User: The target is ArsD, the arsenical resistance operon transcriptional repressor, from unclassified Armatimonadota. Its sequence: METQNVIEVFDPPMCCAGGLCGPDVDENLLRFNEALITLKKQLGNGIATYRYLANQQFEKFKANAAVMKLIHGQAMSALPVTVVNGAVLHQGAYPTLEELLGAINGKGENEEV
The starting antibody, VH then VL, each numbered sequentially: VH: QVQLQQPGADLVRPGVSVKLSCKASGYTFTDDSMNWVKQRPGQGLEWIGMIFPRTGVTRLSQKFKDKATLTVDKSSSTAYMQLSSPTSEDSAVYYCARRVTNPNTIHYWGQGTLVTVSA VL: DIVLTQSPASLTVSLGQRATISCRASKSLLFFEDDVLEWYQQKPGQPPKLLIYRASNLQSGIPARFSGSGSRTDFTLTINPVEADDVATYYCQQILELPRTFGGGTKLEIK

Structure prediction before any mutation:
């Protein structure tokens, strides 16, 4: 079985990767960037993360039917979309570190809301 | 078959908060956003906001930010909209609507709840 | 907020004729390769019913006499030929940005 967890993040249009291009910084985006750094530190080669910007990597969006369905239904408001191991974890906002860990360990699907 | 069930009417006293329900059936409730739309008598349509049921994340029109609160109960597949401090300006039909796209783009609307705020 | 201006506000046509309804957006509705504009039909006492999505795509179950055209800021709903069942109010809606907004509506009547 594949043991590496794959996180794909489909970001809204931004001027650069990670979204830190100007004086006004989205605190939720910063928190998410730090969550991914923490996750990489904890899991090392057990995780691969990919970020795709809507205005730069649209072909990655087009290749993902679940993401495209969300975009066709909600347009910009569907973004960001986070996909963990092929399953949509979050749309419309970035997940927390706890939510990411739960999805990787399978706990997020089995826990009470 | 997909259905969004809303009560037909609700008579509301001014200032007494009201919670409108939208019970979904015939699909996986957590897969799609739920939207709320206002229509005053003889008027056009006005988007209130949306909620993603899987996460509870909401987006509200600025006009409704202090008026409406959107929630879901996943166990009963029910979306709720609470109107705080109702006035006569809140008398309207309120629709819930599910948005689904591609390749079978089908948007499902409830029949609407007529809210009447008495004098 | 994106403003959608519909014209005319009301329209009276004869059965079998063509009805043309315009929707103009205050900014381009292009999102990637699609103009994210929708057309709805609403009859009294009923919820809106989706006719057209992404500017020009006919919703399943809607007669082919309905069509959508246009791009970016200028969009058109065409009903050809008009039938008695088409008496309704028609709305455009953009979903590009929040808040989502509707046009003011066009009431179609048969003379």

Advisor: The structures and the binding outcomes discussed here are all computed, estimated from predicted interfaces, and none has been measured.

User: The first step joins two mutations in the first CDR loop of VL, F31R + F32V. What happens?

Advisor: In the parent sequence, F31 packs against the target's I71, A75 and M76, and F32 against its A54, F58 and I71. The double mutant scores far below the parent, which stays in place. The model finds no reliable placement for R31 or V32. Probably a charged arginine and a smaller valine are poor substitutes for two aromatic rings on a largely greasy patch, though the pair can't be separated.

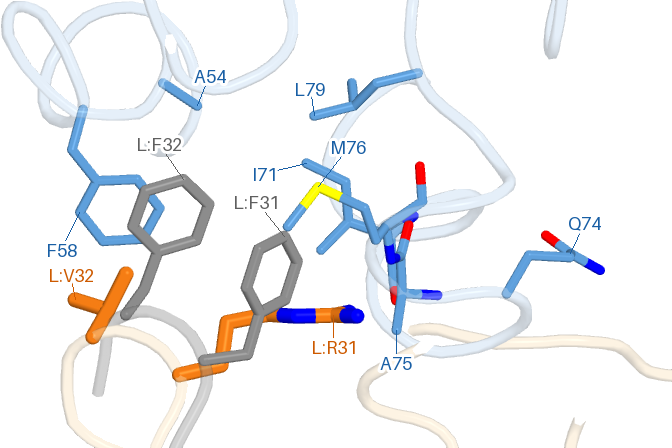
Close-up of VL F31R + F32V laid onto the parent's pose, with old side chains gray, new ones orange, and target residues including A54, F58, I71, A75 and M76 blue. Only one of the repeated predictions is pictured each time, with dashes for its possible hydrogen bonds; the text counts only contacts that most of the models share.

User: Next, on the same parent, VH takes R54K in CDR-H2 and R99W in CDR-H3. What did those arginines do?

Advisor: R54 only grazes the target's V88 and L89, while the side chain of R99 hydrogen-bonds to the backbone of the target's G73. The predicted effect is negative, and the parent sequence is kept. Neither new residue gets a dependable position. Tryptophan can't supply arginine's charge or its several hydrogen bonds, which may matter at 99; R54K keeps the charge, and its share in the result is unknown.

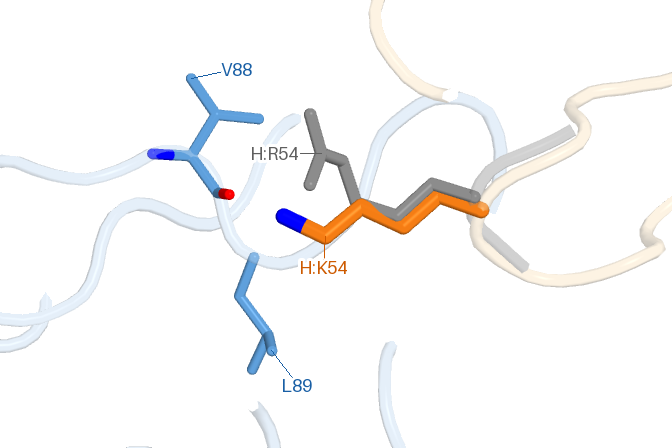
Close-up of VH R54K laid onto the parent's pose, beside target residues V88 and L89.

User: Then three at once: VH S33L, VL E33Q and VL I95M.

Advisor: VH S33, in CDR-H1, hydrogen-bonds to the target's Q74. VL E33, in CDR-L1, packs on F58 and forms a salt bridge with K62, both on the target. VL I95, in CDR-L3, rests on the target's A75. The triple mutant scores below the parent, which again carries on, and none of the three new contacts can be read with confidence. One likely cost is electrostatic: glutamine is neutral, so it can't keep the salt bridge to K62. The step doesn't show how much each mutation contributes.

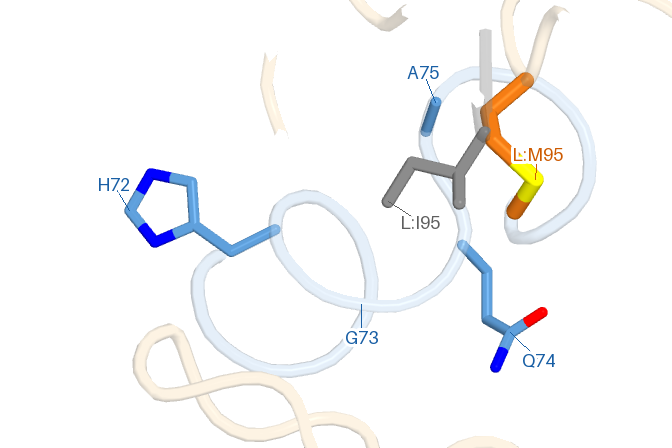
Close-up of VL I95M, with target residues H72, G73, Q74 and A75.

User: Now a single mutation, D32Y in CDR-H1 of VH. Does D32 touch anything?

Advisor: Nothing steadily. Even so, D32Y alone scores far below the parent sequence, which is retained. Y32 has no trustworthy pose either, so the contacts don't explain the drop. The change does replace a small, charged side chain with a large aromatic one, and that bulk may be hard to fit at the edge of the interface.

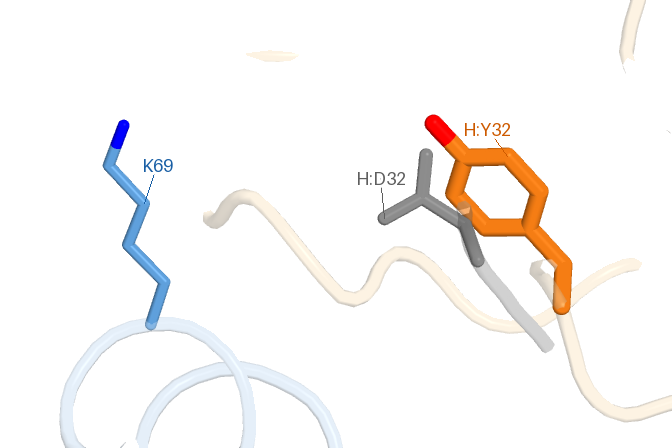
Close-up of VH D32Y near the target's K69.

User: Another single mutation, T101S in CDR-H3 of VH. What is at stake there?

Advisor: The T101 side chain hydrogen-bonds to the backbone of the target's K69 and G73, and it packs on H72. With T101S the design scores above the parent, so it becomes the new parent sequence. S101 is now modelled against the target's L70, and VL F32 also reaches M68. The listed contacts don't account for the gain, since the threonine's hydrogen bonds are no longer seen. Serine does keep the hydroxyl while shedding a methyl group, which may ease a tight spot.

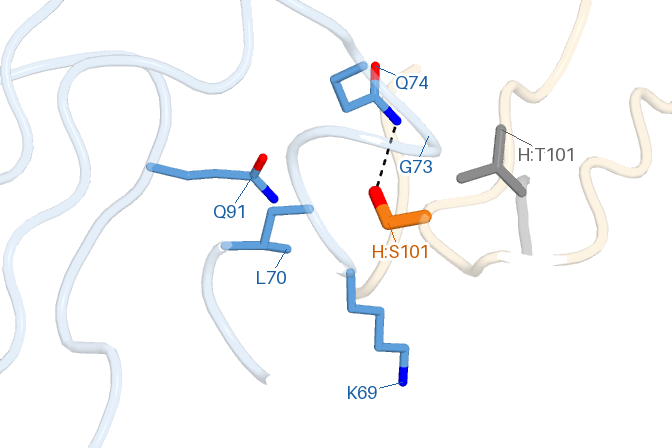
Close-up of VH T101S, the old binder laid onto the new pose, with target residues K69, L70, G73, Q74 and Q91.

User: From that parent, VH gets F52N + S101D, in CDR-H2 and CDR-H3.

Advisor: F52 packs on the target's Q91 and G92, and S101 on its L70. The pair scores far below the parent, so S101 and F52 both stay. The model can't settle N52 or D101. A plausible reason is that asparagine gives up the hydrophobic surface that phenylalanine offers, but the aspartate may be just as much to blame.

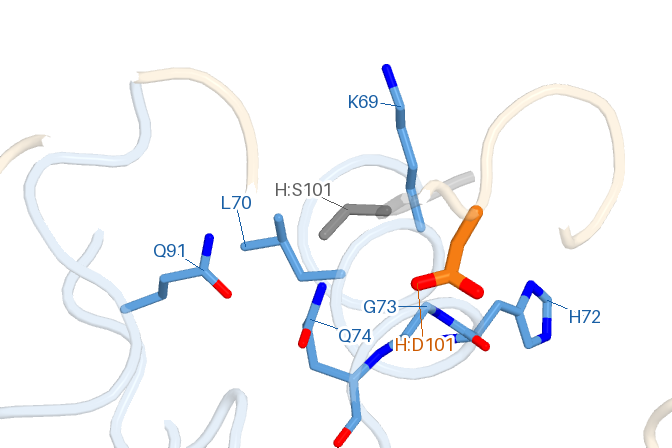
Close-up of VH S101D laid onto the parent's pose, with target residues K69, L70, H72, G73, Q74 and Q91.

User: What about VH V57Y together with VL F32W?

Advisor: V57, in CDR-H2, packs on the target's A93. VL F32 now sits among five target residues: A54, F58, F61, M68 and I71. The predicted effect is strongly negative, and the parent sequence is unchanged. No firm contacts are modelled for either newcomer. Both are larger than what they replace, so crowding is the likeliest cause, at one site or both.

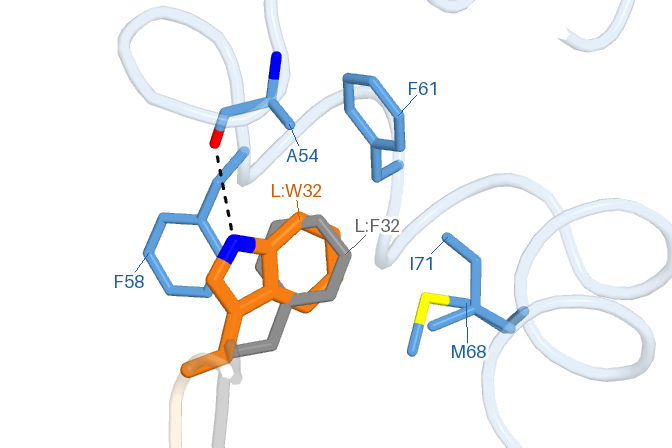
Close-up of VL F32W among target residues A54, F58, F61, M68 and I71.

User: And VH S33Y + T55L?

Advisor: S33 hydrogen-bonds to the target's Q74, and T55, in CDR-H2, packs on its H90. This pair also lands far below the parent, which remains the reference, with both new side chains left uncertain. Tyrosine still has a hydroxyl, so its size is the more probable problem at 33. What T55L adds is not isolated.

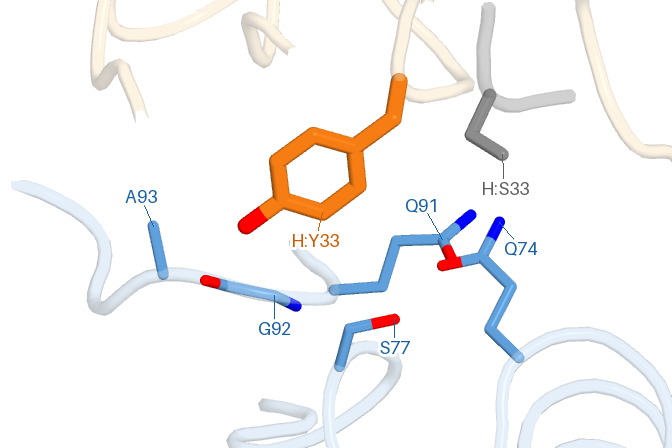
Close-up of VH S33Y, with target residues Q74, S77, Q91, G92 and A93.

User: VH R54I + P103F comes next. Has the role of R54 changed in this parent?

Advisor: Yes. Its side chain now hydrogen-bonds to the backbone of the target's L89. P103, in CDR-H3, makes only slight contact with K69 and H72 of the target. The double mutant scores far below the parent, so neither change is kept, and neither residue is placed with confidence. Isoleucine can't form that hydrogen bond, which may be part of the loss; the bulky F103 may be another part.

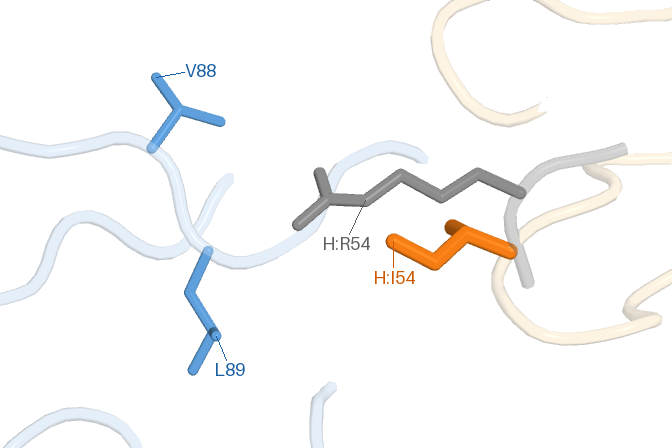
Close-up of VH R54I beside target residues V88 and L89.

User: Then a triple: VH F52S, VL D34N and VL L98P.

Advisor: F52 packs on the target's Q91 and G92, D34 in CDR-L1 lightly meets H72, and L98 in CDR-L3 packs on S77. The result is far below the parent sequence, which stands. All three replacements lack a clear pose. Serine at 52 is small and polar, so lost hydrophobic contact is a reasonable suspicion, but three mutations moved together.

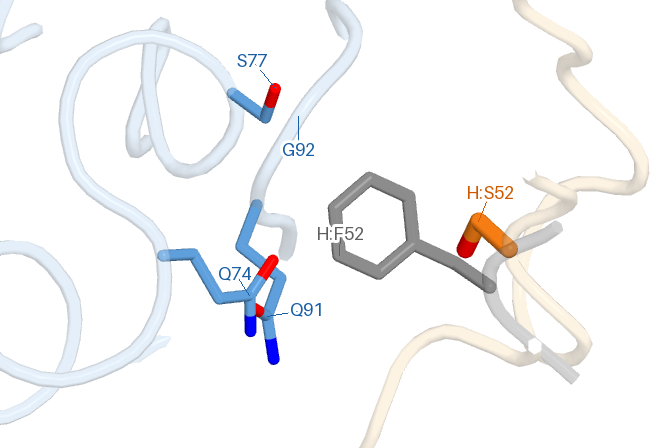
Close-up of VH F52S, with target residues Q74, S77, Q91 and G92.

User: Another triple: VH R54M + V100N with VL F32V.

Advisor: R54 holds its hydrogen bond to the L89 backbone, V100 in CDR-H3 brushes the target's G73 and Q74, and VL F32 fills the A54, F58, F61, M68 and I71 patch. The predicted effect is again strongly negative, leaving the parent as it was, and the new contacts can't be trusted. Valine offers less surface than phenylalanine to that patch, which may explain some of the drop.

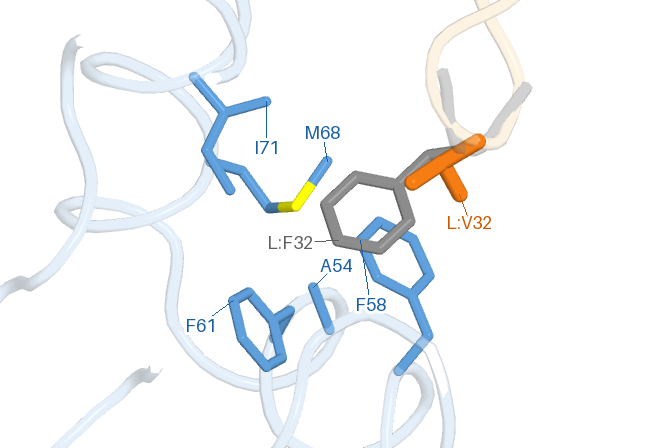
Close-up of VL F32V among target residues A54, F58, F61, M68 and I71.

User: Now VH P53L + N102D, in CDR-H2 and CDR-H3.

Advisor: P53 has no lasting contact with the target, while N102 packs on its K69. This pair scores above the parent and becomes the new parent sequence. L53 still touches nothing steadily, and D102 only skims K69. Elsewhere, the backbone of VH D31 gains a hydrogen bond to the target's Q91, while VL L98 and R100 lose their contacts with S77. Aspartate's negative charge near the positive K69 may help, but the step doesn't separate it from P53L.

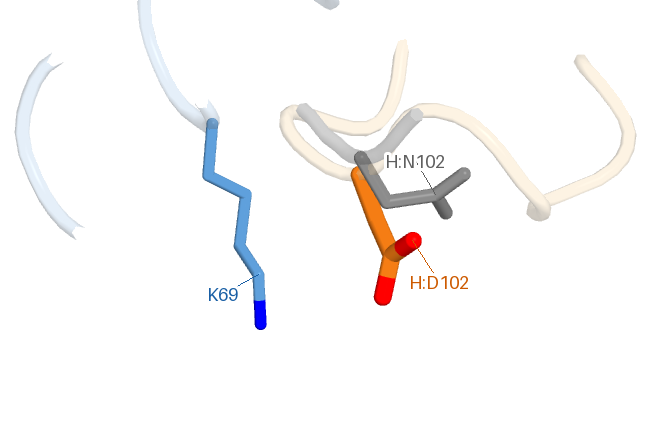
Close-up of VH N102D near the target's K69.

User: On the new parent, VH D32E + R99H with VL L98F?

Advisor: D32 now lightly touches the target's Q74. R99 packs on G73 and Q74 and makes a backbone hydrogen bond to Q74, and VL L98 sits loosely by S77. The triple mutant scores far below the parent, which is kept, and no new side chain has a dependable position. Histidine is shorter than arginine and may cover less of G73 and Q74, though the other two mutations could matter as much.

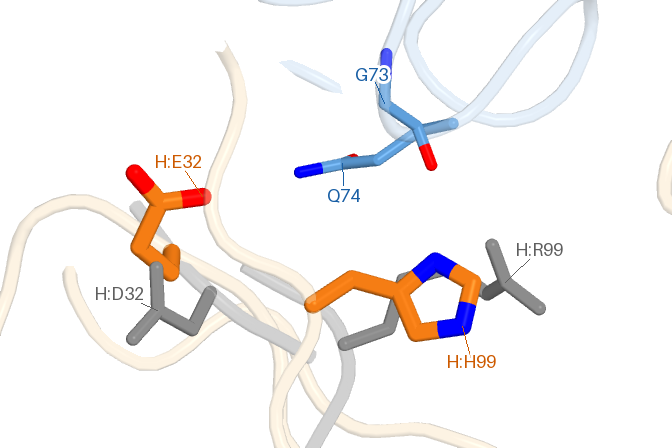
Close-up of VH R99H + D32E, with target residues G73 and Q74.

User: Next, VH R54S + P103L with VL L96E.

Advisor: R54 hydrogen-bonds to the L89 backbone and packs on the target's V113. P103 slightly touches K69 and H72, and VL L96, in CDR-L3, slightly touches A75 and M76. The score falls far below the parent's, so nothing carries forward. Here the model does show new contacts: L103 packs on K69 and H72, E96 keeps a faint touch on M76, and S54 reaches nothing steadily. The short serine probably can't span the distance arginine covers, and the extra packing from L103 doesn't make up for the combined loss.

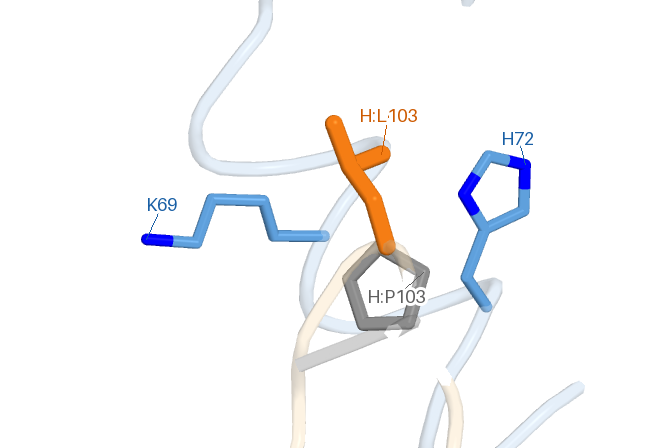
Close-up of VH P103L, with target residues K69 and H72.

User: And VH F52L + V100P with VL L98P?

Advisor: In this parent, F52 packs on the target's Q74, S77, Q91 and G92. V100 grazes G73 and Q74, and VL L98 grazes S77. The predicted effect is positive, and the triple mutant is the new parent sequence. L52 keeps Q74 and Q91, while both prolines touch what their predecessors did. VH T55 gains packing on Q91 and a side-chain hydrogen bond to its backbone, and V57 shifts from A93 to G92. The hydrogen bonds from D31 to Q91 and from R54 to L89 disappear. Perhaps leucine stays hydrophobic while taking less room, but the prolines may share the credit.

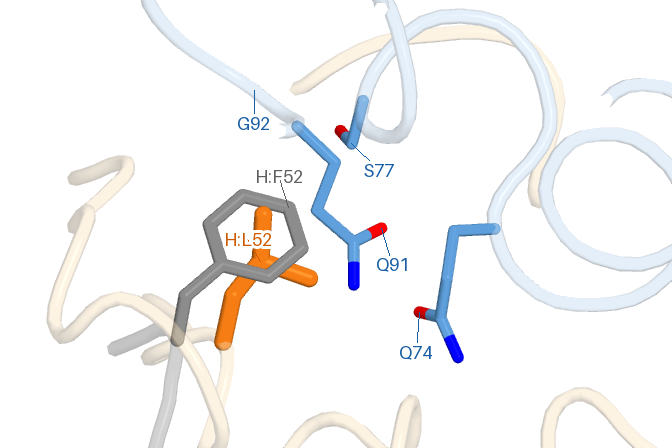
Close-up of VH F52L, with target residues Q74, S77, Q91 and G92.

User: From there, S101G alone in VH?

Advisor: S101 now hydrogen-bonds to the target's Q74, and its backbone does so to H72. S101G scores below the parent, so the serine stays. G101 only brushes K69, L70, G73 and Q74. VH T55 loses its packing on Q91, and VL R54 loses its contacts with H72. Glycine has no side chain to hydrogen-bond with Q74, which is the simplest explanation.

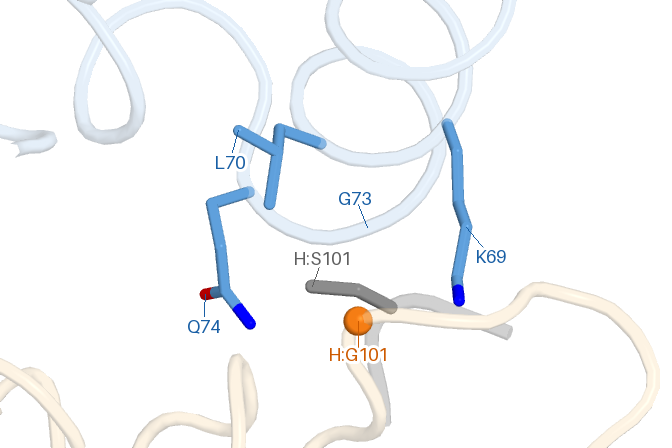
Close-up of VH S101G, with target residues K69, L70, G73 and Q74.

User: Which design is the overall best, then?

Advisor: The parent sequence from the F52L + V100P + L98P step. It also carries T101S, P53L and N102D, and it scores far above the starting antibody, with moderate confidence in its modelled interface. VH then VL: VH: QVQLQQPGADLVRPGVSVKLSCKASGYTFTDDSMNWVKQRPGQGLEWIGMILLRTGVTRLSQKFKDKATLTVDKSSSTAYMQLSSPTSEDSAVYYCARRPSDPNTIHYWGQGTLVTVSA VL: DIVLTQSPASLTVSLGQRATISCRASKSLLFFEDDVLEWYQQKPGQPPKLLIYRASNLQSGIPARFSGSGSRTDFTLTINPVEADDVATYYCQQILEPPRTFGGGTKLEIK

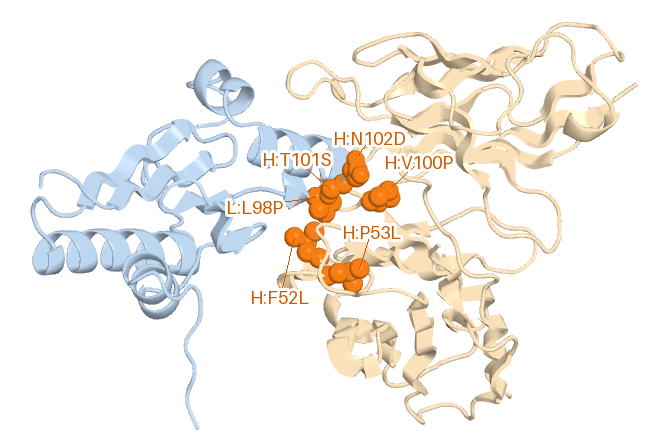
The whole final complex, target pale blue and binder pale orange, with the side chains that differ from the start as orange spheres.

User: What does this target want from a binder?

Advisor: The predictions favor an aromatic anchor at VL F32, set among the target's A54, F58, F61, M68 and I71. Arginine, valine and tryptophan there all came in combinations that scored far below their parents. Beside it, VL F31 adds hydrophobic packing, and a negative charge at VL E33 suits K62.

Around the target's Q74, small hydroxyl side chains look best. At VH 101, serine scores above threonine and glycine below serine, each tested alone; aspartate failed only alongside F52N. At VH S33, leucine and tyrosine both appeared in losing combinations, so bulk there is a risk.

VH 52 seems to need a hydrophobic side chain: leucine was accepted within a triple, while asparagine and serine sat in losing sets. Near Q91 and G92, T55 and V57 are best left modest in size, although T55L and V57Y were never tested alone.

Keeping arginine at VH 99 is the safer choice, since tryptophan and histidine both came in losing sets. R54 is less clear: lysine, isoleucine, methionine and serine all appeared in losing sets, yet its hydrogen bond to L89 vanishes in the best design. Avoid tyrosine at VH D32, which is strongly unfavorable by itself even though the contacts don't say why. Aspartate at VH 102, near K69, is promising but unproven, because it arrived with P53L.